# Side-chain replacements in an antibody Fv modelled against a DUF2158 protein

## Starting design

The starting design was an antibody Fv positioned against a DUF2158 domain-containing protein from Alphaproteobacteria. All structures and outcomes reported here were computed, and none was measured. Residues are numbered sequentially along each chain.

Target: MNETPWHMAYVEESKPDTYAPGAIVTLVTDGPDMAVIDHCAACNMVTVCWFDQNGYNEQVLPVEVLIDI

Starting Fv: VH: EVQLVESGGGLVQPGGSLRLSCAASGFTISDYSMHWVRQAPGKGLEWVASINPKRGRISYADSVKGRFTISADTSKNTAYLQMNSLRAEDTAVYYCARTDPGTIEGGVYFDYWGQGTLVTVSS VL: DIQMTQSPSSLSASVGDRVTITCRASQSIYNFLAWYQQKPGKAPKLLIYSTSNLASGVPSRFSGSRSGTDFTLTISSLQPEDFATYYCQQNYKLPLTFGQGTKVEIK

Heavy-chain Ser33, Asn52 and Arg55 converged on Asp30 in a target loop, with Arg55 also pairing with Asp33. Heavy-chain Ile104 lay against a hydrophobic patch formed by target Leu27, Pro32, Met34, Trp50 and Leu61. Light-chain Tyr30, Phe32 and Tyr92 covered target Pro62, Glu64 and Val65. Each variant was compared with the best design up to that point, termed the reference.

## Light-chain Tyr92Asp

With Tyr92Asp in place, predicted binding fell. The CDR-L3 tyrosine had rested on target Pro62, Glu64 and Val65 and hydrogen-bonded to Glu64. The variant could not be placed confidently, but losing the ring and putting a carboxylate near Glu64 were both plausible penalties.

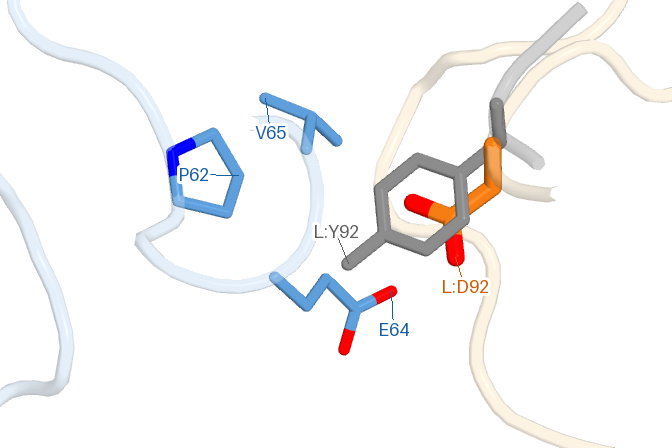
Light-chain Tyr92Asp beside target Pro62, Glu64 and Val65, with the old side chain gray, the new one orange and target residues blue. Dashes in these pictures mark polar contacts in a single prediction; the text goes by what most predictions agree on, which may be fewer bonds.

## Heavy-chain Asn52Lys

Relative to the reference, Asn52Lys was predicted to bind worse. The CDR-H2 asparagine had lain against target Asp30 and hydrogen-bonded to it. Lysine offered a complementary charge but gave no reliable pose, perhaps because it was too long for this position.

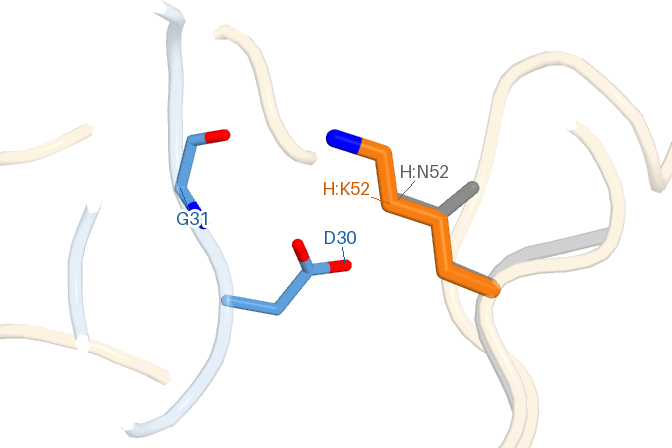
Heavy-chain Asn52Lys, overlaid on the earlier pose, near target Asp30 and Gly31.

## Light-chain Asn91Arg

Asn91Arg was predicted to leave the Fv binding more tightly, and it became the reference. Asparagine in CDR-L3 had only grazed target Thr29, whereas arginine hydrogen-bonded to it through both backbone and side chain. Light-chain Leu96 also met Thr29, while heavy-chain Val108 left it. The added hydrogen bonds probably accounted for the gain.

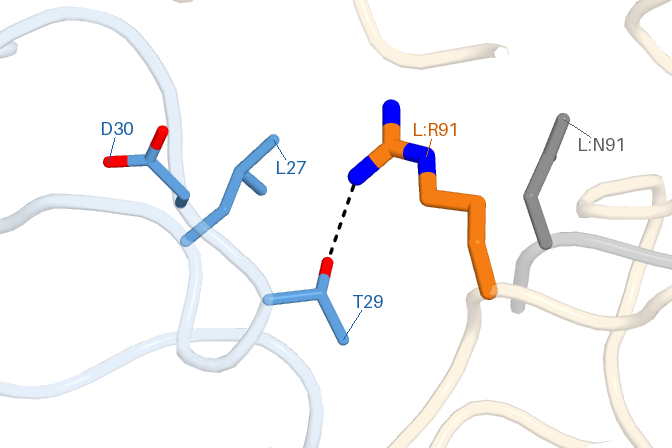
Light-chain Asn91Arg with target Leu27, Thr29 and Asp30.

## Light-chain Phe32Leu

The predicted affinity of the Phe32Leu variant sank far below the reference. The CDR-L1 phenylalanine had contacted target Val65, and with leucine no dependable pose emerged. Hydrophobicity alone apparently could not stand in for the larger, flat ring.

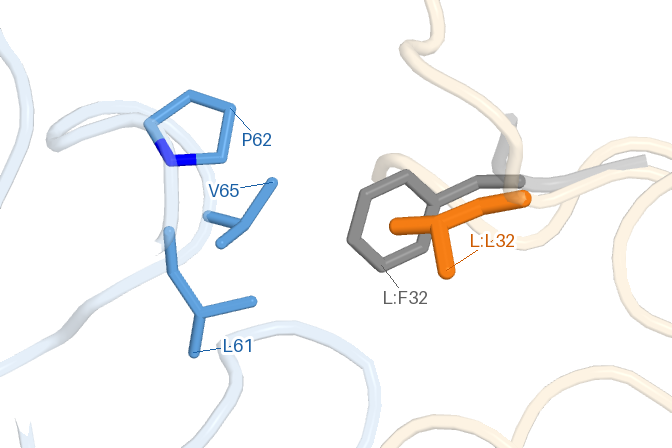
Light-chain Phe32Leu, overlaid on the earlier pose, near target Leu61, Pro62 and Val65.

## Heavy-chain Ser33Gly

With Ser33Gly, modelled binding weakened. The replacement removed the CDR-H1 hydrogen bond to target Asp30, leaving only marginal contact. The pose shifted and heavy-chain Pro101 reached Asp30, which apparently did not compensate for the missing hydroxyl.

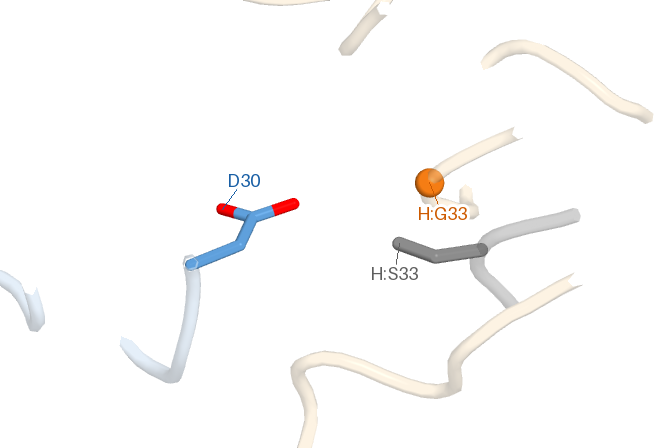
Heavy-chain Ser33Gly beside target Asp30.

## Heavy-chain Gly102Ser

Compared with the reference, Gly102Ser was predicted to bind better and was carried forward. Both residues merely brushed target Pro32, Trp50 and Asp52, so the contacts did not explain the gain. Serine may have restricted the flexibility of CDR-H3.

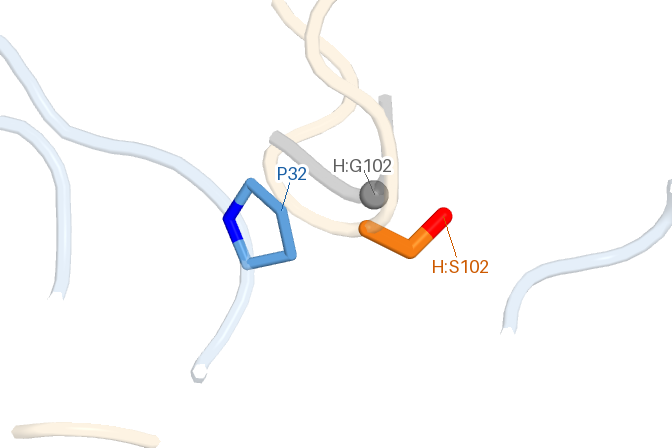
Heavy-chain Gly102Ser beside target Pro32.

## Heavy-chain Thr103Asp

Thr103Asp was expected to leave the Fv binding about as tightly as before, and it was not adopted. Threonine had skimmed target Pro32, and aspartate made no consistent contact, suggesting that this CDR-H3 side chain contributed little in that design.

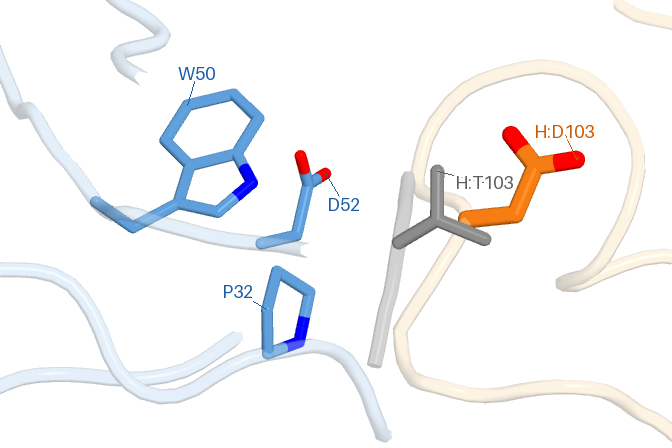
Heavy-chain Thr103Asp near target Pro32, Trp50 and Asp52.

## Heavy-chain Ser33Asn

The computed affinity of the Ser33Asn variant dropped below the reference. Asparagine kept the hydrogen bond to target Asp30 and added packing against it. The contacts therefore showed no loss, although the larger amide may have crowded the site.

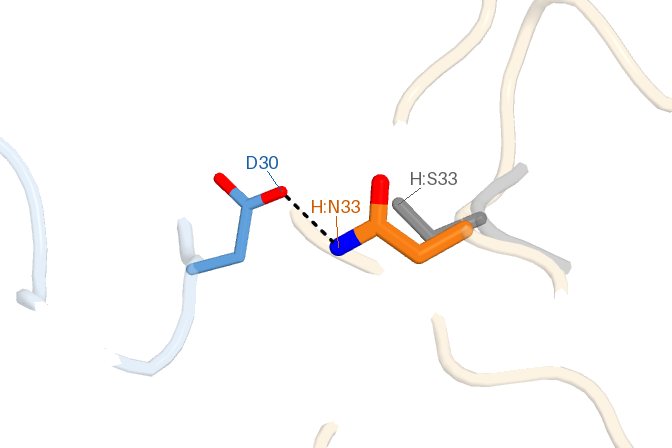
Heavy-chain Ser33Asn beside target Asp30.

## Heavy-chain Pro101Leu

With leucine replacing Pro101, predicted binding declined. The CDR-H3 proline had rested on target Gly31, and leucine touched both Gly31 and Asp30. Heavy-chain Arg57 gained a hydrogen bond to the target Leu27 backbone, while light-chain Tyr92 lost contact with Pro62. Proline's constraint on the loop may have mattered more than added surface.

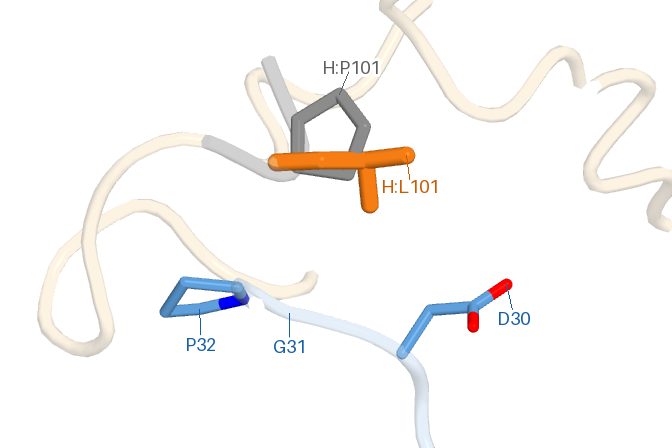
Heavy-chain Pro101Leu with target Asp30, Gly31 and Pro32.

## Heavy-chain Pro101Thr

Relative to the reference, Pro101Thr was also predicted to bind worse. Threonine likewise extended the contact from target Gly31 to Asp30, and heavy-chain Arg55 gained interactions with Thr26, Asp30 and Gly31. That both a polar and a nonpolar replacement lost ground despite new contacts suggested a structural role for proline.

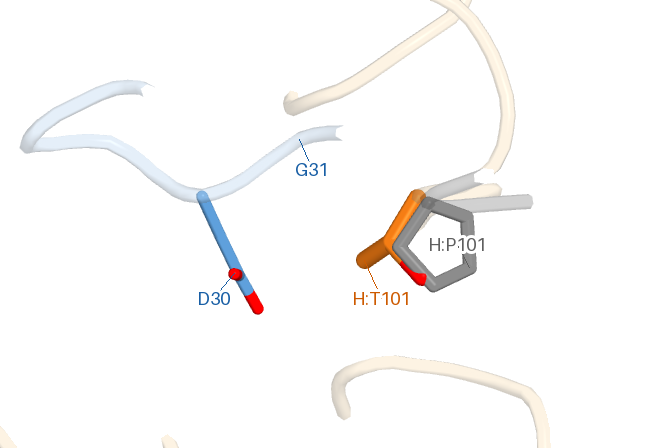
Heavy-chain Pro101Thr with target Asp30 and Gly31.

## Light-chain Arg91Leu

Arg91Leu was predicted to leave the Fv binding far less tightly. In the reference, arginine hydrogen-bonded to target Thr29 and to the backbone of Thr29 and Asp30. Leucine scarcely reached Thr29, and light-chain Leu94 and Leu96 lost their hold on it, although heavy-chain contacts with Asp30 and Met34 appeared. Together with the asparagine comparison, this pointed to a need for a long hydrogen-bond donor.

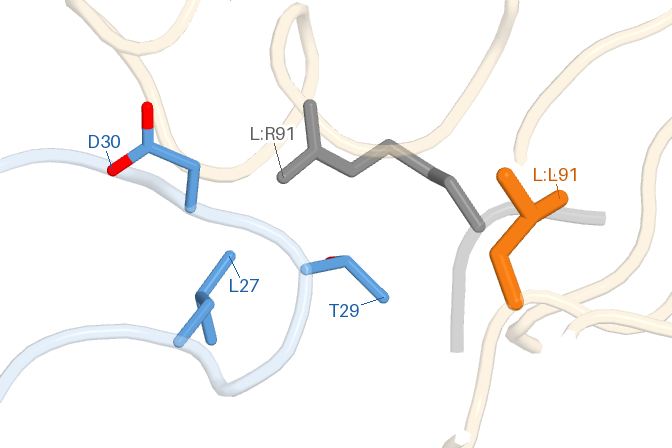
Light-chain Arg91Leu with target Leu27, Thr29 and Asp30.

## Heavy-chain Ser33Thr

The expected affinity of the Ser33Thr variant fell below the reference. Threonine preserved the hydrogen bond to target Asp30, and heavy-chain Arg55 gained interactions with Thr26, Asp30 and Gly31, so the contacts offered no explanation. Taken with glycine and asparagine, the result suggested that the position suited a hydroxyl with minimal bulk.

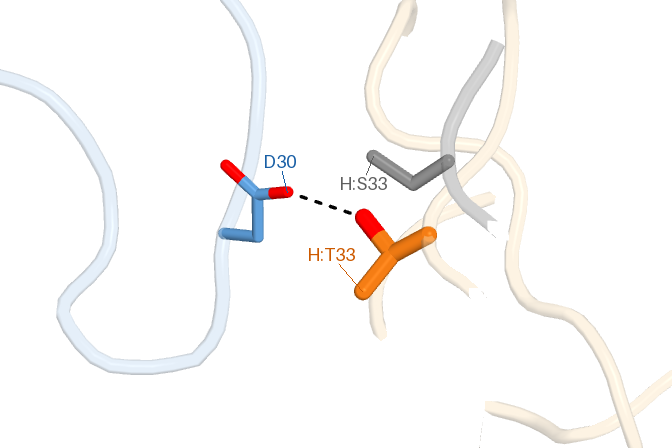
Heavy-chain Ser33Thr beside target Asp30.

## Light-chain Phe32Val

With Phe32Val in place, predicted binding fell sharply. Phenylalanine only grazed target Leu61 in this reference, and valine had no lasting contact. Light-chain Arg91 lost its bond to the Asp30 backbone and Leu96 left Thr29, while heavy-chain Ile104 gained Met34. The ring may thus have supported neighbouring CDR-L3 as well as touching the target.

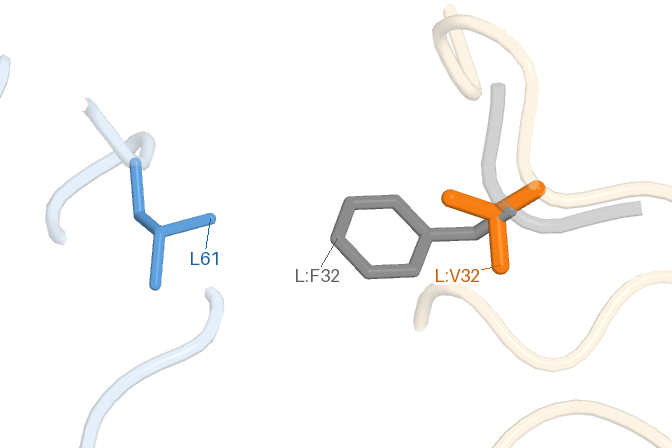
Light-chain Phe32Val near target Leu61.

## Light-chain Leu94Tyr

Compared with the reference, Leu94Tyr was predicted to bind about the same and was not retained. Both CDR-L3 side chains lay against target Thr29, but the pose shifted. Heavy-chain Arg55 reached Ile69, and Pro101 exchanged packing on Gly31 for a backbone hydrogen bond to it and contact with Asp30. Heavy-chain Asn52 and Ile104 lost packing on Asp30 and Leu27, respectively. These changes appeared to cancel.

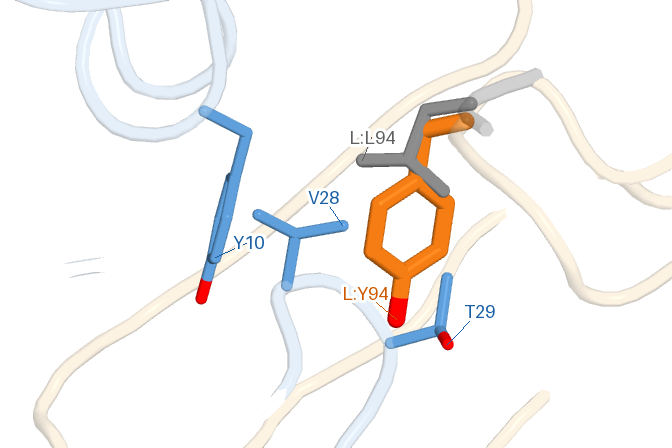
Light-chain Leu94Tyr, with the earlier binder overlaid on the new pose, near target Tyr10, Val28 and Thr29.

## Light-chain Tyr30Ile

Tyr30Ile was predicted to tighten binding, and the variant became the reference. Isoleucine in CDR-L1 kept the contact with target Pro62, which apparently needed no aromatic partner. Heavy-chain Arg55 gained packing on Thr26, a salt bridge to Asp30 and a bond to the Gly31 backbone, while light-chain Arg91 lost some contact with Thr29. The same Arg55 gains had accompanied poorer variants, so the cause remained uncertain.

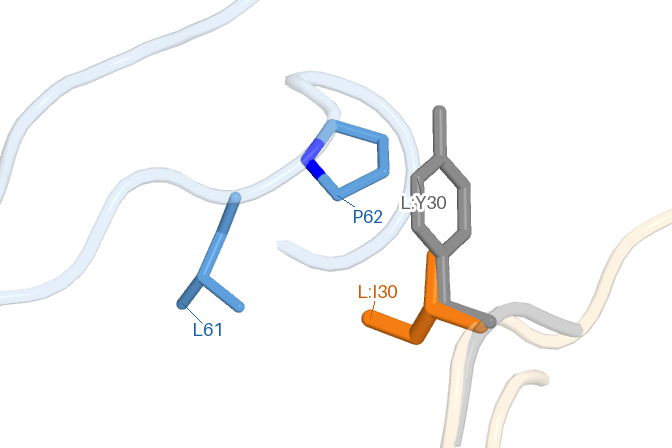
Light-chain Tyr30Ile, with the earlier binder overlaid on the new pose, near target Leu61 and Pro62.

## Light-chain Lys93Leu

The predicted affinity of the Lys93Leu variant rose above the reference, and the replacement was kept. The CDR-L3 lysine had packed against target Glu64 and formed a salt bridge with it, whereas leucine retained only the packing. The contacts did not account for the gain, although an exposed ion pair can contribute little once the costs of desolvating and ordering lysine are paid.

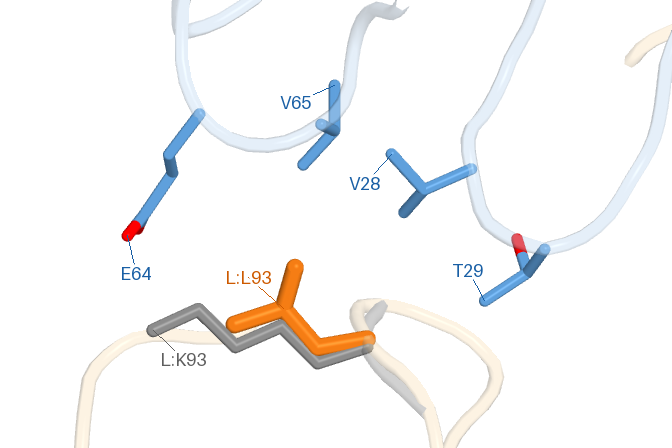
Light-chain Lys93Leu with target Val28, Thr29, Glu64 and Val65.

## Light-chain Phe32Val with Ile30 and Leu93 present

With Phe32Val in this background, modelled binding again fell steeply. Phenylalanine now rested on target Leu27, while valine made no stable contact. Heavy-chain Arg55 lost packing on Thr26, and Arg57 exchanged its Val28 contacts for a salt bridge to Asp30. New contacts from heavy-chain Ile104 to Leu61 and light-chain Arg91 to the Thr29 backbone apparently did not make up for the ring.

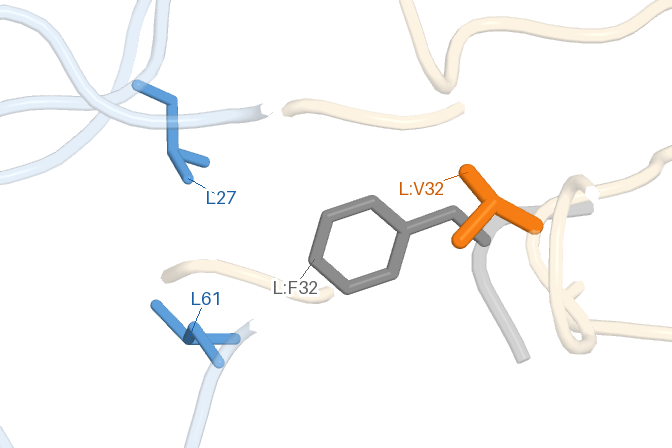
Light-chain Phe32Val near target Leu27 and Leu61.

## Final design

The best design combined heavy-chain Gly102Ser with light-chain Tyr30Ile + Asn91Arg + Lys93Leu. It was predicted to bind far better than the starting Fv, and its interface was modelled with confidence.

Final Fv: VH: EVQLVESGGGLVQPGGSLRLSCAASGFTISDYSMHWVRQAPGKGLEWVASINPKRGRISYADSVKGRFTISADTSKNTAYLQMNSLRAEDTAVYYCARTDPSTIEGGVYFDYWGQGTLVTVSS VL: DIQMTQSPSSLSASVGDRVTITCRASQSIINFLAWYQQKPGKAPKLLIYSTSNLASGVPSRFSGSRSGTDFTLTISSLQPEDFATYYCQQRYLLPLTFGQGTKVEIK

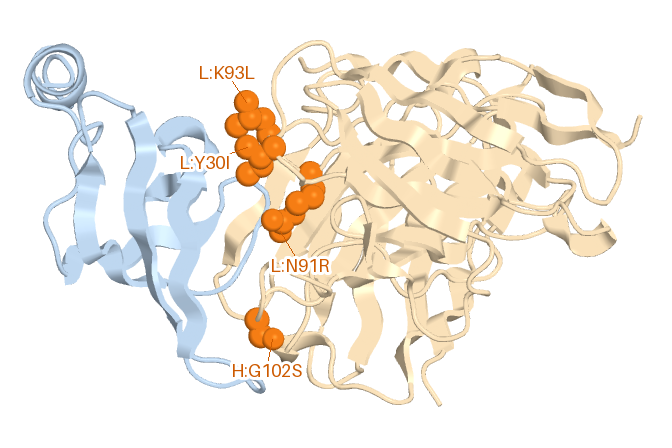
The final complex, with the target pale blue, the binder pale orange and side chains that differ from the start shown as orange spheres.

## What the target favored in a binder

The predictions favored precisely sized hydrogen-bond donors around target Thr29 and Asp30: a long arginine at light-chain 91, a small serine at heavy-chain 33 and asparagine at heavy-chain 52. Heavy-chain Arg55, which paired with Asp30 and Asp33, and Ile104, which covered Leu27, Pro32 and Trp50, also formed part of the final interface but were never varied. In CDR-H3, proline was preferred at 101 and serine over glycine at 102.

On the light chain, the models favored phenylalanine at 32 and tyrosine at 92, with aliphatic residues at 30 against target Pro62 and at 93 against Glu64. Light-chain 94 tolerated tyrosine, and heavy-chain 103 tolerated aspartate.

The largest predicted losses came from smaller aliphatic residues at light-chain 32 and leucine at light-chain 91. The predictions also argued against aspartate at light-chain 92, lysine at heavy-chain 52, and either removing or enlarging the side chain of heavy-chain Ser33. Extra contacts or complementary charges alone were not reliable signs of better predicted binding.